Minibinder variants against a bacterial stress responsive alpha-beta barrel domain protein

The target is a stress responsive alpha-beta barrel domain protein from bacteria.

Target sequence: MKKFVLLALSLSLAFMSSNSLADHHKKSSAKQSVYRHVVCFKFKDEATENQITAIEKAFAALPSKIKSITGYEWGTNVSPENLAQGYTHCFIVSFKNKKGLEAYLPHKDHKAFVEQLLPVLDKAFVIDFVAK

Starting binder sequence: NMSPSDKEYDRKLKRRYERYLQQLKDKLANLLAQAGGGDKEIERKIEKTKRSIAIVEQMMGIQFP

Every structure here, and every gain, loss or tie in binding, is computed rather than measured.

1. The first candidate carries Tyr17Asn and Gln58Val. Binder Tyr17, in helix 1, lies against target Glu115 and Leu118 and hydrogen-bonds to the Glu115 backbone; Gln58, in helix 2, has no steady partner. Predicted affinity falls sharply, and the starting design remains the running best. No reliable bound structure emerges. Small, polar asparagine may cover Leu118 poorly, but the two mutations cannot be judged separately.

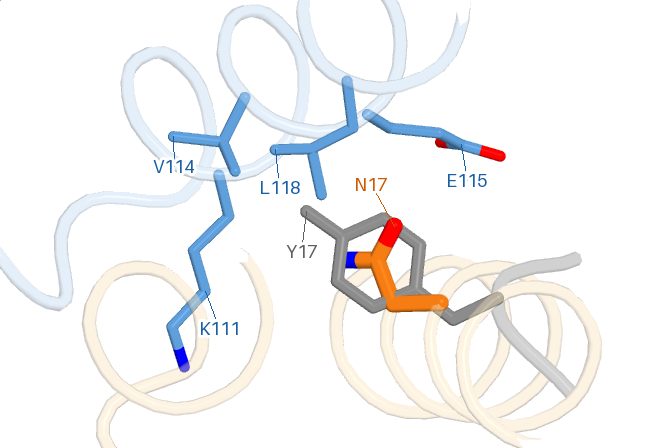
Tyr17Asn near target Lys111, Val114, Glu115 and Leu118, with the old side chain gray, the new one orange and target residues blue. Only one of the repeated predictions is pictured each time, with dashes for its possible hydrogen bonds; the text counts only contacts that most of the models share.

2. Lys48Gln replaces a helix 2 lysine that forms a salt bridge with target Asp45. In the predictions, this candidate far outperforms the running best and takes its place. Gln48 rests against target Lys44 and Asp122 and hydrogen-bonds to Glu46, although binder Tyr17 and Tyr20 lose some contacts. A neutral amide probably suits this patch of mixed charge because it can hydrogen-bond without repelling Lys44.

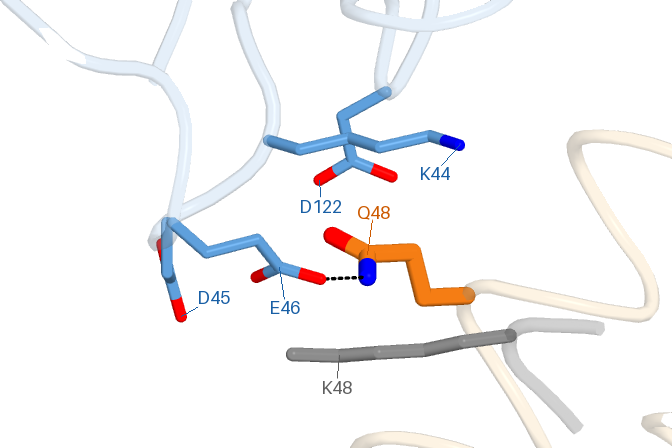
Lys48Gln among target Lys44, Asp45, Glu46 and Asp122.

3. Asp6Tyr and Arg16Asn both alter helix 1, where Asp6 makes no lasting contact and Arg16 lies against target Glu115 in a salt bridge. Modelled binding is reduced relative to the running best, so neither is kept. Tyr6 reaches target Lys108, Asn16 hydrogen-bonds to Glu115, and binder Tyr17 and Tyr20 gain contacts. Losing the positive charge beside Glu115 may outweigh these additions, though Tyr6 could also be responsible.

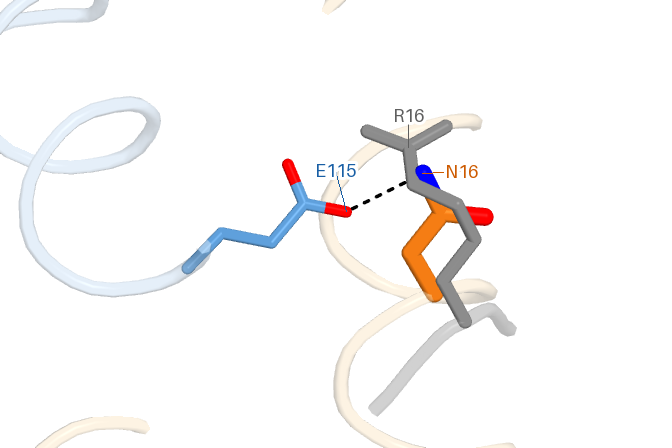
Arg16Asn beside target Glu115.

4. Tyr17Val and Val56Thr change one residue in each helix. Binder Tyr17 contacts target Glu115 and Leu118, while Val56 only grazes Leu118. This candidate's predicted binding is stronger than that of the running best, and both mutations carry forward. Val17 keeps the Glu115 contact, Thr56 settles against Leu118, and binder Tyr20 gains hydrogen bonds to target Lys44 and the Leu118 backbone. The helices may fit more closely around Leu118, but neither mutation can claim the credit alone.

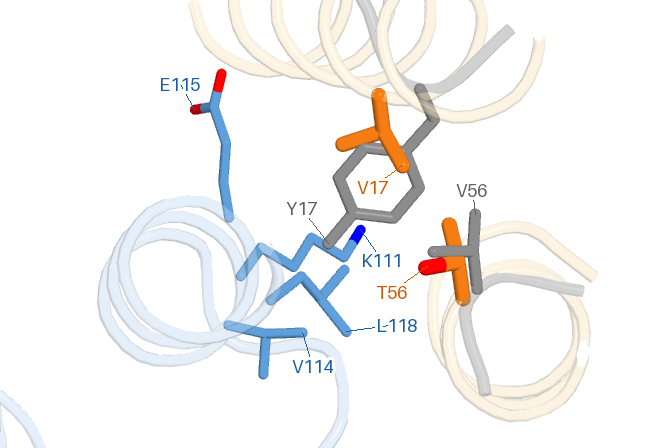
Tyr17Val and Val56Thr with target Lys111, Val114, Glu115 and Leu118.

5. Arg16Lys alters the salt-bridge partner of target Glu115, and Ile62Met a helix 2 residue with no steady contact. With both applied, binding is expected to be about the same, and the running best stands. Lys16 touches Glu115 without the bridge, and Met62 stays unengaged. A long, positive side chain may be enough at position 16.

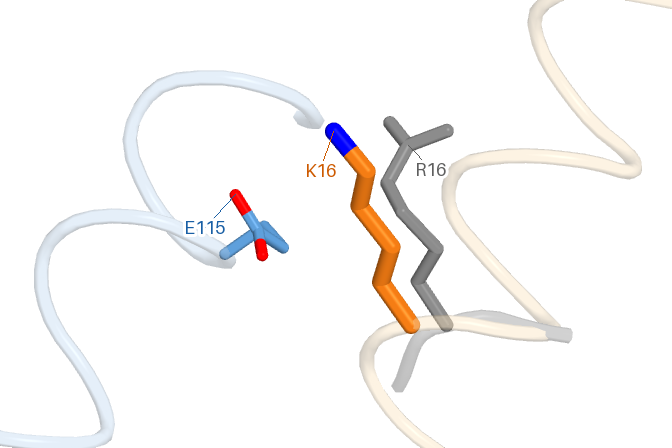
Arg16Lys beside target Glu115.

6. Arg16Tyr and Val17Tyr replace neighbours that both touch target Glu115. Computed affinity drops steeply, and the pair is set aside. The binder shifts on the target, neither tyrosine finds a stable partner, and hydrogen bonds to target Lys44 and Glu46 disappear. Earlier designs accommodate Tyr17, so suspicion falls on Tyr16 or on having two bulky rings side by side.

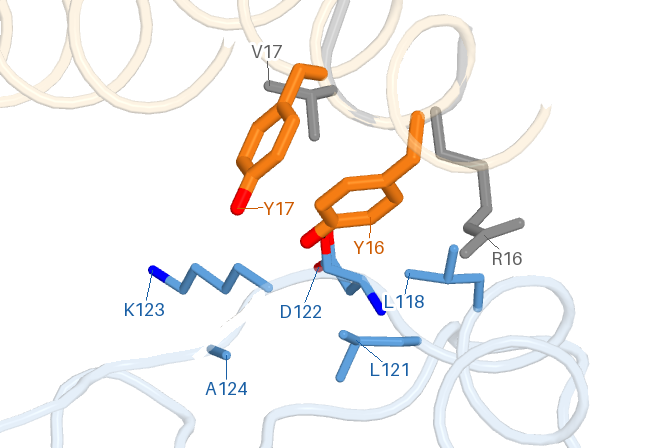
Arg16Tyr and Val17Tyr, with the old binder overlaid on the new pose, near target Leu118, Leu121, Asp122, Lys123 and Ala124.

7. Arg51Asn changes the helix 2 arginine that forms a salt bridge with target Asp122. The candidate is predicted to underperform the running best and is dropped. Asn51 still hydrogen-bonds to Asp122, which suggests that a neutral hydrogen bond is an incomplete substitute for the charge pair.

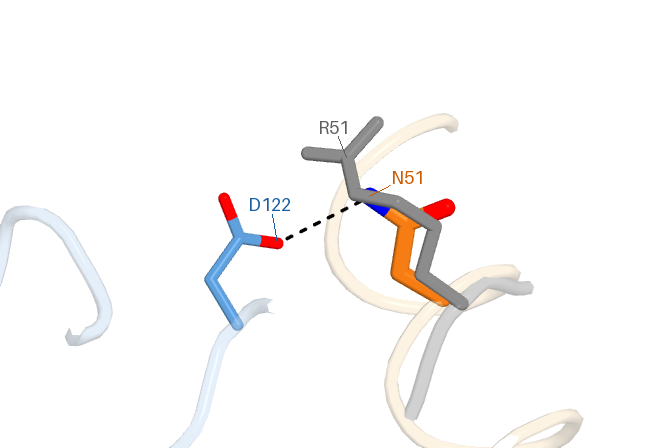
Arg51Asn beside target Asp122.

8. Arg51Gly acts on the same partner of target Asp122. Modelled binding is reduced, leaving the running best unchanged. Gly51 makes no lasting contact, and binder Ile55 loses touch with target Ala124. The missing salt bridge is again a likely cause, and glycine's flexibility may also loosen the helix.

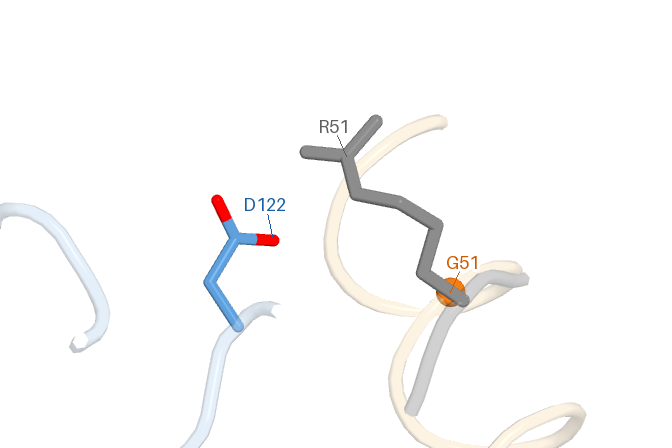
Arg51Gly beside target Asp122.

9. Arg16Glu and Arg51Leu replace the arginines paired with target Glu115 and Asp122, respectively. Predicted binding is much weaker than that of the running best, so both are discarded. The binder cannot be placed with confidence, leaving only chemistry to reason from: Glu16 would probably repel Glu115, and leucine offers Asp122 no complementary charge.

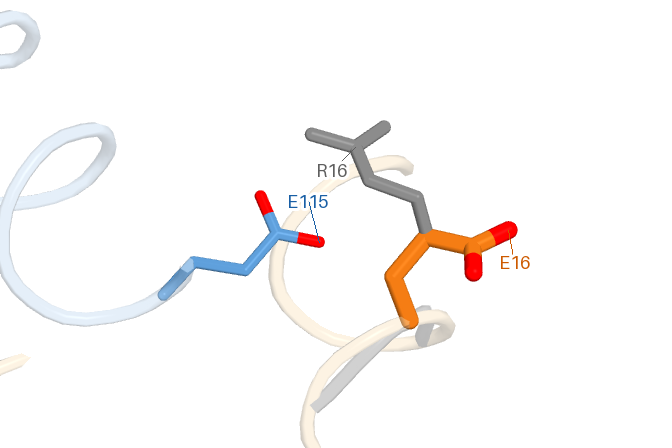
Arg16Glu beside target Glu115, with the variant overlaid on the earlier design's pose.

10. Val17Tyr comes with Gln63Phe. Binder Val17 touches target Glu115; Gln63, late in helix 2, touches target Lys111 and Val114 and hydrogen-bonds to Lys111 through its own backbone. With both applied, binding is expected to improve, and this becomes the running best. Phe63 keeps those contacts and adds target His110. Tyr17 covers Glu115 and Leu118 and hydrogen-bonds to the backbones of Lys111 and Glu115. The rings plausibly bury more of the target helix, though their separate contributions are unknown.

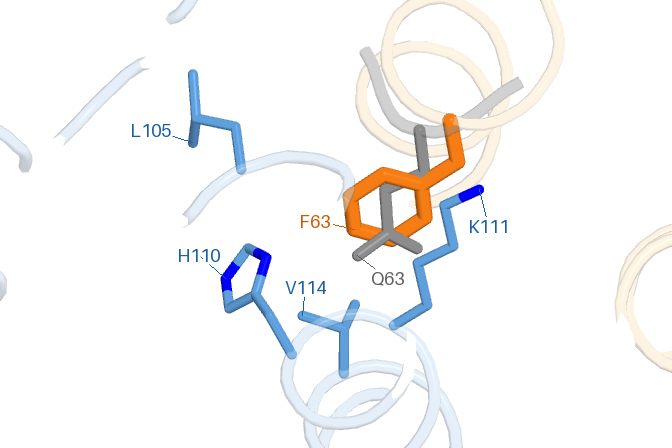
Gln63Phe among target Leu105, His110, Lys111 and Val114.

11. Leu13Arg and Tyr20Ala lie in helix 1. Leu13 touches target Lys111, while Tyr20 covers target Leu118 and Pro119 and hydrogen-bonds to the Leu118 backbone. Predicted affinity is roughly maintained, and the running best stays. Arg13 contacts target Lys111 and Ala112 and forms a salt bridge with Glu115, whereas Ala20 has no steady partner. A gain at one position may offset a loss at the other, or both effects may be small.

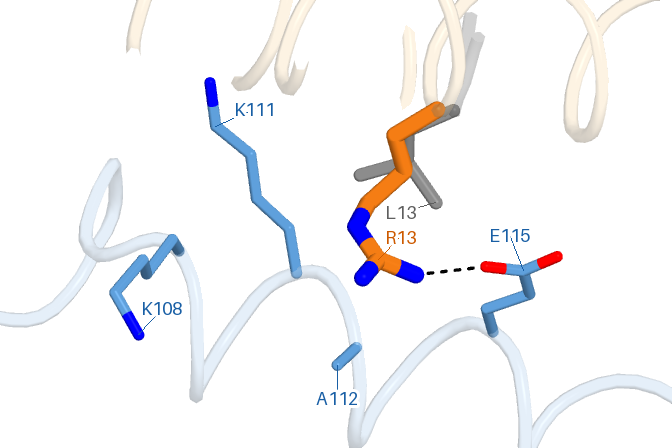
Leu13Arg with target Lys108, Lys111, Ala112 and Glu115.

12. Arg16Val and Tyr20Leu replace the arginine paired with target Glu115 and the ring over target Leu118 and Pro119. The candidate underperforms the running best in the predictions and is not kept. Val16 still touches Glu115 and Leu20 touches Leu118, but the salt bridge, backbone hydrogen bond and Pro119 contact are gone. Nonpolar contact alone seems not to make up for them.

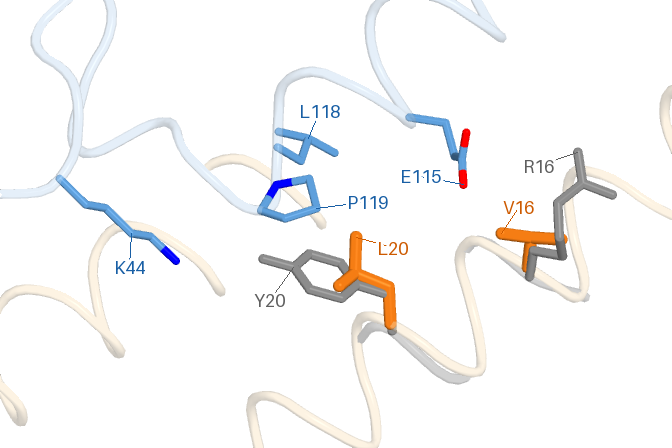
Tyr20Leu and Arg16Val with target Lys44, Glu115, Leu118 and Pro119.

13. Arg51Lys and Gln58Glu alter helix 2, where Arg51 pairs with target Asp122 and Gln58 is unengaged. Computed binding is reduced relative to the running best, which stands. Lys51 keeps the salt bridge and Glu58 finds no partner, but binder Gln48 and Ile55 lose contacts with target Glu46 and Lys123, respectively. Arginine's reach and shape may matter, or the added negative charge may be unfavorable.

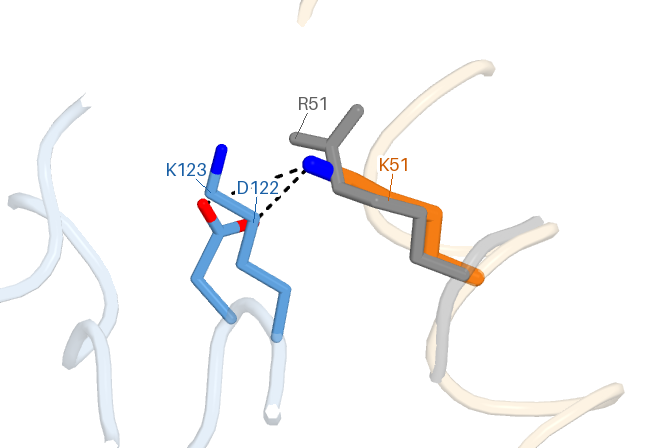
Arg51Lys beside target Asp122 and Lys123.

14. Arg51Gln and Thr56Phe change the helix 2 residues that meet target Asp122 and Leu118. Modelled binding is far weaker than that of the running best, and neither carries forward. Gln51 loses Asp122. Phe56 still touches Leu118, but the binder shifts and gives up contacts with target Lys44, Asp45 and Glu46. The larger ring may push helix 2 out of position just as the salt bridge that held it is removed.

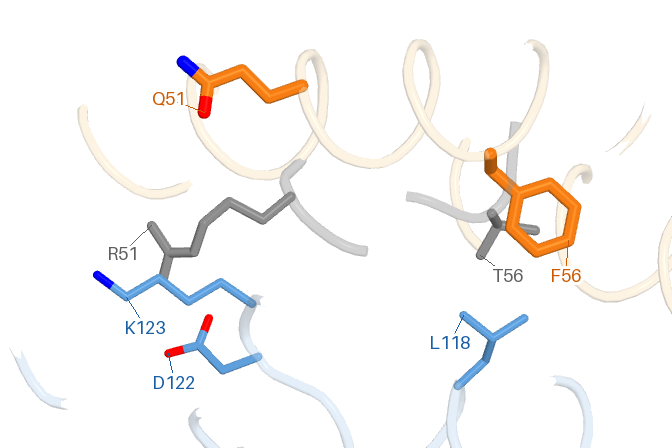
Thr56Phe and Arg51Gln with target Leu118, Asp122 and Lys123.

15. Arg16Lys, now alone, replaces the arginine bridged to target Glu115. Binding is expected to hold about level, so the running best keeps arginine. Lys16 touches Glu115 without a salt bridge; elsewhere, a hydrogen bond to target Lys44 appears and one to Glu46 vanishes. As in candidate 5, the bridge itself seems dispensable when the positive charge remains.

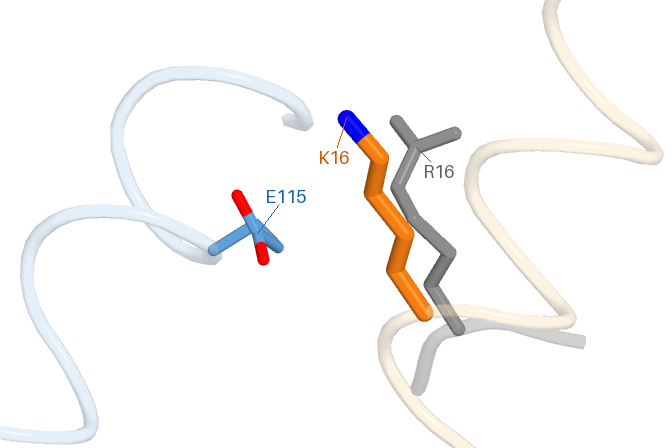
Arg16Lys next to target Glu115.

16. Asp26Glu changes a helix 1 residue with no stable contact, and Met59Phe a helix 2 residue resting on target Val114. Predicted affinity is essentially unchanged, and neither is adopted. Glu26 remains unengaged. Phe59 touches both Val114 and Leu118, while binder Ile55 loses target Leu118 and Lys123, so the ring may simply redistribute the packing.

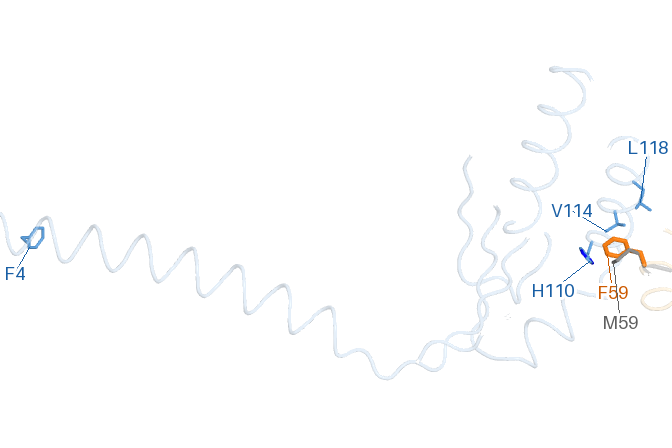
Met59Phe with target Phe4, His110, Val114 and Leu118.

The overall best is candidate 10, which has a confidently modelled interface and is predicted to bind far better than the start. It carries Lys48Gln, Val56Thr and Gln63Phe, with position 17 back at tyrosine.

Final binder sequence: NMSPSDKEYDRKLKRRYERYLQQLKDKLANLLAQAGGGDKEIERKIEQTKRSIAITEQMMGIFFP

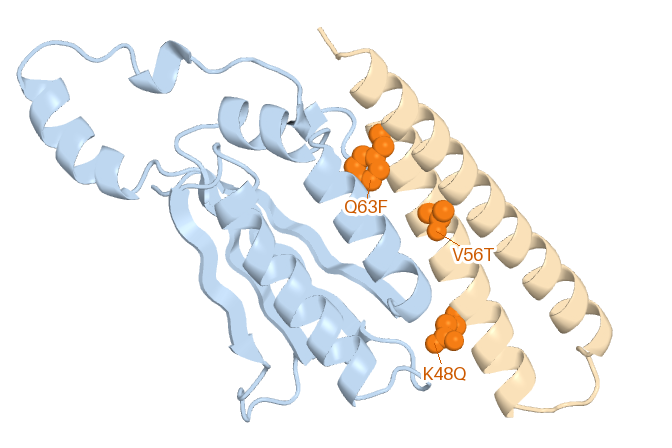
The final complex, with the target pale blue, the binder pale orange and the side chains that differ from the start as orange spheres.

The predictions favor a binder that covers the target's helical surface from His110 to Pro119 with aromatic and compact side chains. Binder Tyr17, Tyr20, Ile55 and Thr56 surround target Leu118, while Met59 and Phe63 cover Val114. Support for Thr56 and Phe63 comes only from paired mutations, and position 17 can hold valine or tyrosine depending on context.

The clearest preferences are polar: neutral glutamine at binder position 48, facing the target's Lys44 to Glu46 loop, and arginine at 51, facing Asp122. Position 16 favors a long, positive side chain, either arginine or lysine, beside target Glu115. The predictions argue against removing the charge at 51 and, on the evidence of paired mutations, against a neutral or acidic residue at 16, asparagine at 17 or a bulky ring at 56.